# Mutating a minibinder against DNA polymerase III subunit chi

The target is DNA polymerase III subunit chi from Chlamydiota: MVLLYPGKRKLISLKNNNKVVFFQIRAIKEKLIKLIQTAIYHFEKKENLLIYVQDDAALKFVDELLWKTPKEGFLPHIIADENTSDFIVITKSKNNLNKAKYLFNLSLDLVDFDPSYKVIYDFDDYTTEIKQQKSKKRFEIYRNAGFKIESY

The starting design is a 94-residue minibinder: MSAKEKFIELLGITPNMPLRQAGLAVGGINKQYERVGFTYDELEVLKELMEERFKELEKTEPDKEKLEELKKVFYKKIDRLLAKQKKKEEEEKQ

Backbone model:
């Protein structure tokens, strides 16, 4: 049963077909590999991807990574703090700046639930005990919000 | 040293550069702006230079979609820096 009121926009309002892909990782390198693979996949399909990062250090690191690392060149992208139409956007903002259907959460934070997100990419992060505990909290919140969770 | 020679040295913006080299140049603009500083007039030269390089690439580059996305990113970056530098130079005249 779902109770809908004006102003209750993300916790009660829907039966959700959206999913969370929850990558199990034990090293930071694995996280970066998944980011690059996912960004290439969506760029080639012309599907907007939003990459959420925690701070300026992560922002600079991911920016440089995407310009230098893809095997056959680079991935065009922009850093943004306001709305944009670009395919690949890196941001510290919790807002869906490029109307993406795909969100890649590189932070330790819970992302805001935009109903547009078809897939949220997140991590079951075993690199430290603290990160694993935060991953468990995000997992439970996704589950309680009604997302379908696929673990890999 | 001319502005064009400066950008060849700092960003690797050479005649007939391949798409990957153009991508690295676009990716490096903000870093070089923060490190070296560019005047408004120099940024206008950079914009014109990259427009010339994109026209060269349009003739030969098979990955048209990646080139168009790179151009879009470049224009957003350079126009933001032009606006920022114009405001900075106007304040310095005060």

The target site combines helical residues, including F43 and W67, with loop residues, including K46, P70 to F74, P76 to I78 and T84 to F87. The binder faces it with helices 2 and 4.

All structures and outcomes here are computed predictions, not measurements. Each variant mutates the parent, meaning the best design so far, and is compared with it.

## L to Y at position 19, L to V at position 70

Binder L19 in helix 2 rests on target F74, and binder L70 in helix 4 contacts target W67 and F74. Evaluating these mutations suggests much poorer binding. No reliable pose emerges. Tyrosine may crowd the site, or the shorter valine may leave a gap.

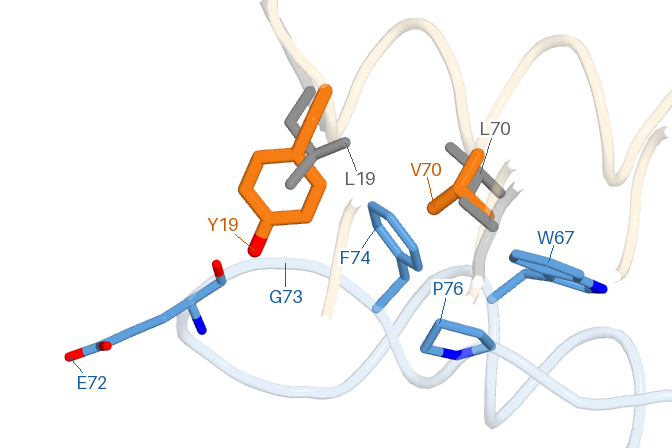
L to Y at 19 and L to V at 70, overlaid on the parent's pose near target W67 and F74, with old side chains gray, new ones orange and target residues blue. Throughout, dashed lines are the polar contacts of just the one model drawn; the discussion ignores those that don't recur across predictions.

## L to A at position 19, K to E at position 77

Binder L19 lies against target F74, while binder K77 in helix 4 grazes target W67. The predicted consequence is stronger binding, and this variant becomes the parent. A19 only brushes target F74, and E77 has no stable contact. Binder V73 picks up packing on target I78 as binder K76 loses it. The helices may settle better, but neither mutation can be credited alone.

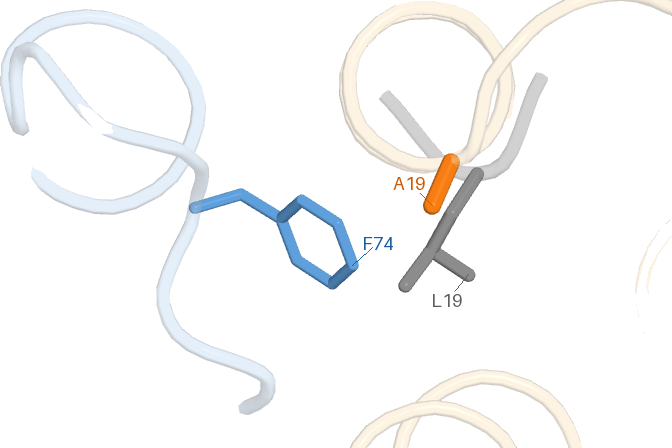
L to A at 19, beside target F74.

## K to L at position 72

Binder K72 in helix 4 hydrogen-bonds to target S85 and lies against D86. Predicted binding goes down. Leucine makes no lasting contact, and binder V73 loses target P76 and H77. This polar, acidic loop probably needs a partner that can donate hydrogen bonds.

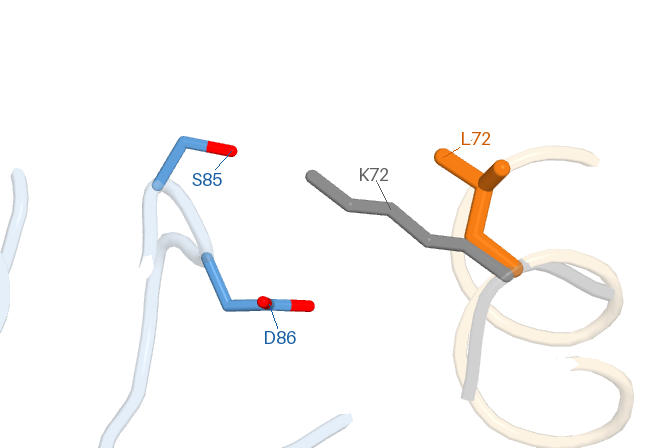
K to L at 72, near target S85 and D86.

## E to A at position 69, K to R at position 72

Binder E69 in helix 4 contacts target F43, P76 and F87, close to the like charge of D86. Binder K72 engages target S85 and D86. The models suggest better binding, so both mutations carry forward.

A69 still touches target P76 and F87, R72 forms a salt bridge with target D86, and binder D63 gains one with target K46. Removing repulsion and adding attraction at D86 may both contribute.

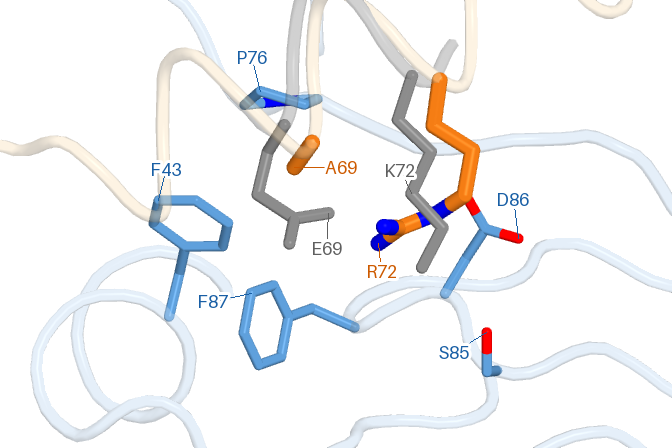
E to A at 69 and K to R at 72, near target F43, P76, S85, D86 and F87.

## R to Q at position 20

Binder R20 in helix 2 hydrogen-bonds to the backbone of target K68, P70 and G73. The expected result is weakened binding. Glutamine keeps only the packing against target G73, probably because it lacks arginine's reach and spread of hydrogen-bond donors.

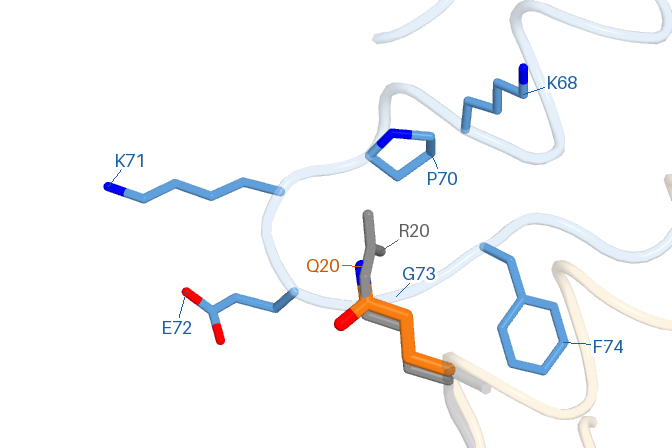
R to Q at 20, near target K68, P70 and G73.

## E to K at position 65, V to E at position 73

In helix 4, binder E65 contacts target K46, and binder V73 contacts target W67 and H77. Computed binding falls sharply, with no dependable pose. Lysine may repel target K46, and glutamate may pay a penalty for shedding water beside the rings.

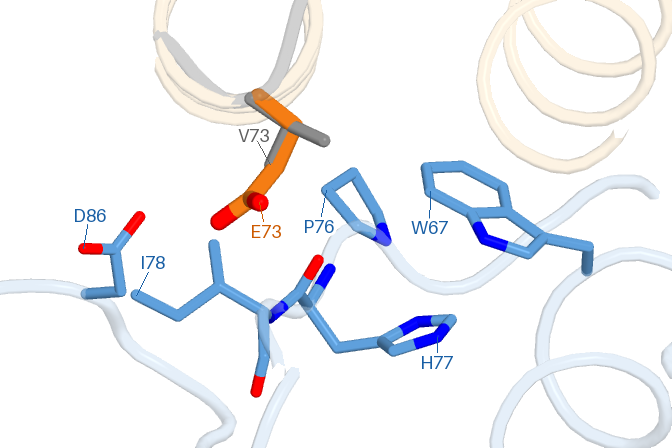
V to E at 73, overlaid on the parent's pose near target W67 and H77.

## R to I at position 20, A to P at position 69

Binder R20 bonds to the target backbone, and binder A69 sits against target P76 and F87. Modelling this pair suggests far poorer binding, and the binder cannot be placed with confidence. Isoleucine cannot supply arginine's hydrogen bonds, and proline may distort helix 4.

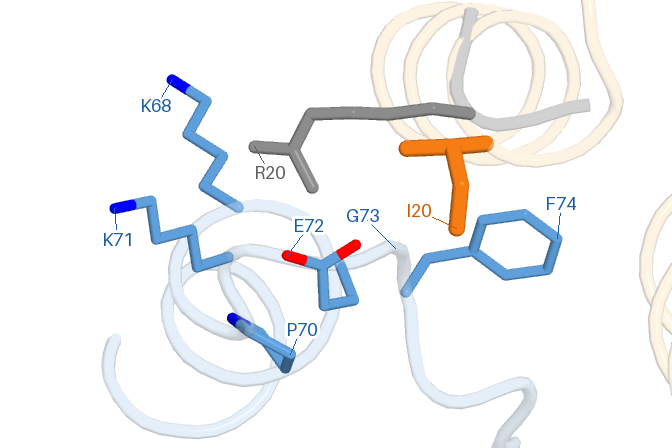
R to I at 20, overlaid on the parent's pose near target K68, P70 and G73.

## A to F at position 19, L to P at position 70

Binder A19 brushes target F74, and binder L70 packs against target W67 and F74. The predicted consequence is greatly weakened binding, without a trustworthy pose. Proline probably disrupts the helix. Both aromatic substitutions at 19 accompany a change at 70, so their own effect is unresolved.

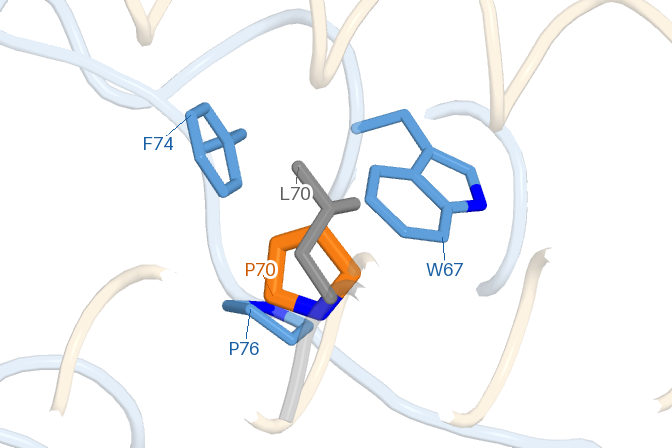
L to P at 70, overlaid on the parent's pose near target W67, F74 and P76.

## R to M at position 72

Binder R72 forms a salt bridge with target D86. Predicted binding drops steeply. Methionine finds no stable partner, binder D63 loses target K46, and binder A69 loses target F87. As with leucine, a nonpolar chain appears unable to hold this loop.

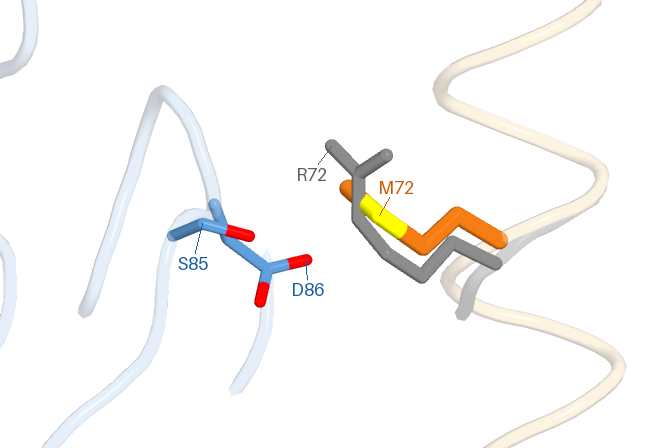
R to M at 72, near target S85 and D86.

## E to V at position 65, E to K at position 77

Binder E65 contacts target K46, while binder E77 has no regular partner. The calculation suggests better binding, making this the parent. V65 touches both target K46 and F87, and the restored K77 grazes target W67. Binder R20 loses its hydrogen bond to target G73. Nonpolar packing at 65 may help, although it is not tested separately.

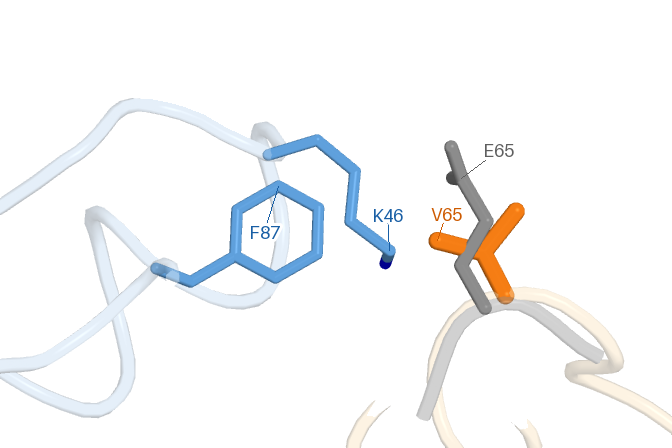
E to V at 65, near target K46 and F87.

## R to A at position 20, K to R at position 76

Binder R20 bonds to the backbone of target K68 and P70. Binder K76 in helix 4 touches target I78, hydrogen-bonds to T84 and pairs with D86. Much weaker binding is expected, and no convincing pose is found. Losing R20 is a plausible cause, given the glutamine result, but arginine at 76 may also fit poorly.

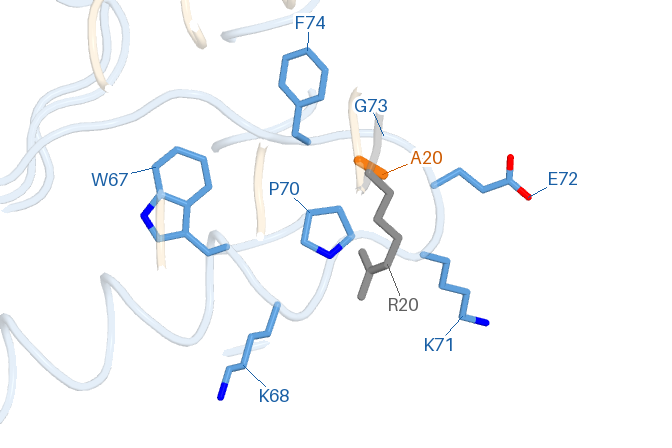
R to A at 20, overlaid on the parent's pose near target K68, P70 and G73.

## L to Y at position 24, V to M at position 73

Binder L24 in helix 2 lies along target K68, and binder V73 meets target W67 and H77. Computed binding is far lower, and the pose is uncertain. Both replacements are larger, so either may overfill the interface.

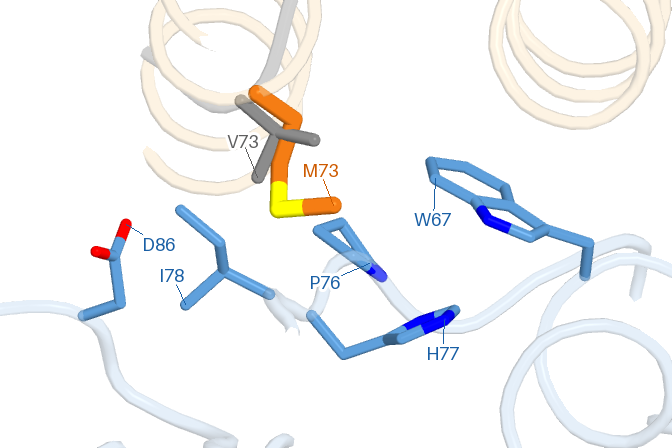
V to M at 73, near target W67 and H77.

## G to F at position 27, L to W at position 67

Binder G27 in helix 2 just reaches target W67, and binder L67 in helix 4 just reaches target F74. The models suggest much poorer binding and give no reliable placement. A light contact need not mean spare room, and either new ring may clash.

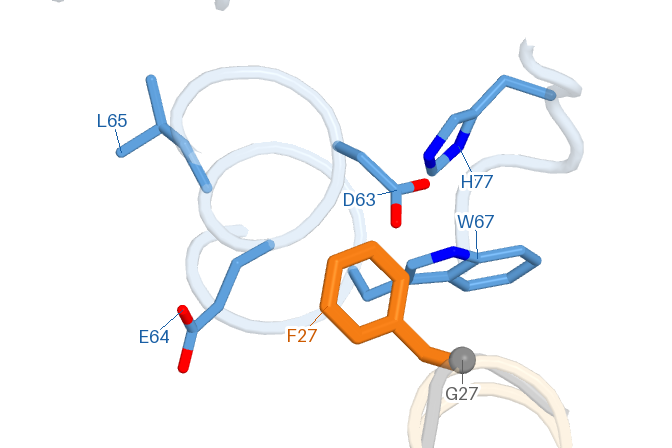
G to F at 27, overlaid on the parent's pose near target E64, W67 and H77.

## V to E at position 65, A to E at position 69

Binder V65 contacts target K46 and F87, and binder A69 contacts target F43, P76 and F87. The predicted consequence of restoring both glutamates is severely weakened binding. E65 keeps valine's contacts. E69 gains a hydrogen bond to the target F87 backbone, but loses F43 and sits near D86. Repulsion and charge against nonpolar surface probably outweigh the new bond.

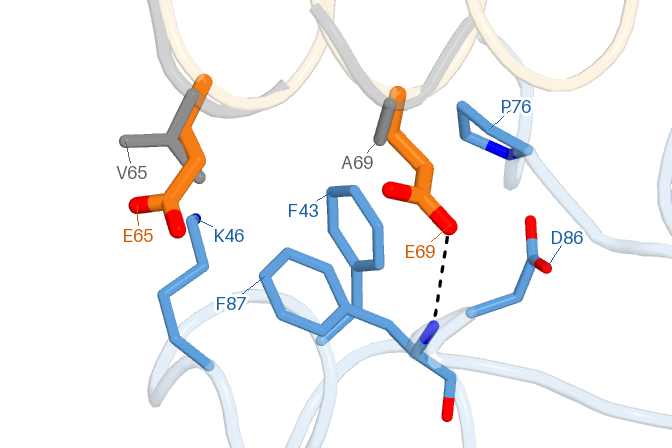
V to E at 65 and A to E at 69, near target F43, K46, P76, D86 and F87.

## Q to E at position 32

Binder Q32 in helix 2 has no persistent target contact. Predicted binding goes down. E32 also has none, but salt bridges from binder K31 to target E64 and binder D63 to target K46 disappear, while binder R20 regains its bond to target G73. Any effect seems indirect.

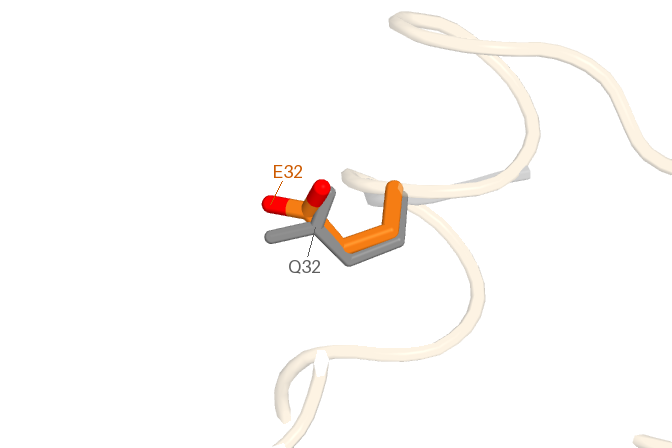
Q to E at 32, with no target residue close enough to draw.

## R to P at position 80

Binder R80 in helix 4 makes no consistent contact with the target. Evaluating proline here suggests better binding, and the mutation is kept. P80 makes none either, so the contacts do not explain the gain.

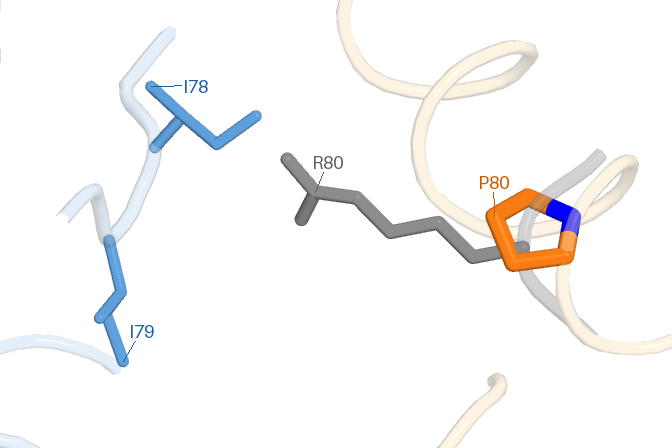
R to P at 80, near target I78 and I79.

## G to K at position 23, K to R at position 66

Binder G23 in helix 2 skims target W67 and F74. Binder K66 in helix 4 packs against target F43, F74 and P76 and hydrogen-bonds to the F74 backbone. The expected result is far weaker binding.

R66 retains those contacts. K23 bonds to the backbone of target W67, P70 and G73, while binder R20 loses its bonds to target K68 and P70. The new lysine may displace R20, although a cost from R66 cannot be excluded.

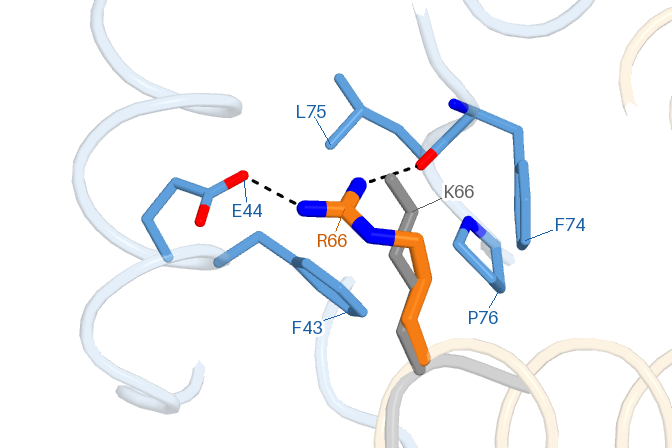
K to R at 66, near target F43, F74 and P76.

## K to W at position 66

Binder K66 combines packing on target F43, F74 and P76 with a backbone hydrogen bond. Computed binding falls substantially. Tryptophan keeps the packing but loses the bond to target F74, and binder R20 loses its bond to target K68. The bulky ring probably shifts the neighbouring contacts.

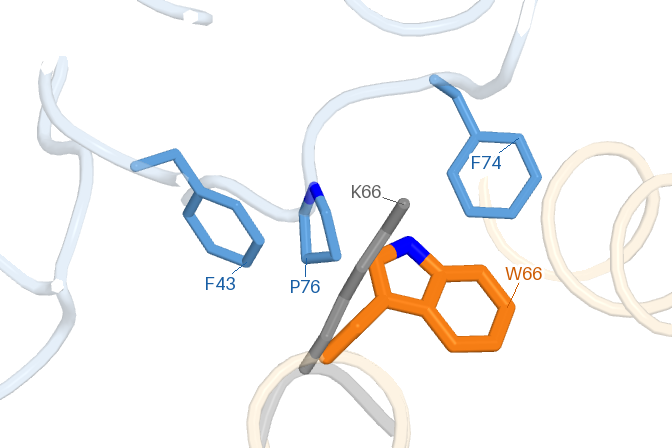
K to W at 66, near target F43, F74 and P76.

## The final design and what the target favors

The best design is the variant with R to P at position 80: MSAKEKFIELLGITPNMPARQAGLAVGGINKQYERVGFTYDELEVLKELMEERFKELEKTEPDKVKLEALKRVFYKKIDPLLAKQKKKEEEEKQ

It also carries L to A at 19, E to V at 65, E to A at 69 and K to R at 72. Its interface is modelled with confidence, and its predicted binding is far better than that of the starting design.

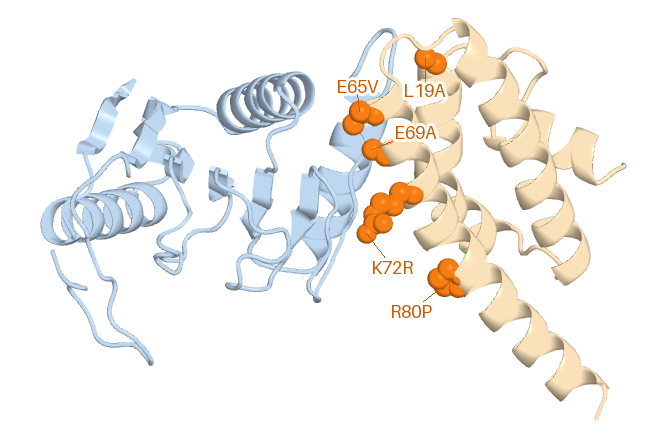
The final complex, with the target pale blue, the binder pale orange and side chains that differ from the start as orange spheres.

The predictions favor long, basic side chains at the target's loops. Binder R20 bonds to the backbone of target K68 and P70, binder K66 to that of target F74, and binder R72 engages target S85 and D86. Single substitutions support all three positions. Binder K76 also pairs with target D86.

Against the target's nonpolar surface, the predictions favor modest aliphatic residues, though the evidence comes from paired mutations. Binder A19, L70 and V73 cover the patch around target W67 and F74, while binder V65 and A69 meet target F87.

They disfavor nonpolar residues at binder position 72, tryptophan at 66 and glutamates together at 65 and 69. Less certainly, they argue against added bulk along the contact face of helix 2 and against proline at 69 or 70, although proline is favored at 80, beyond the contacting stretch of helix 4.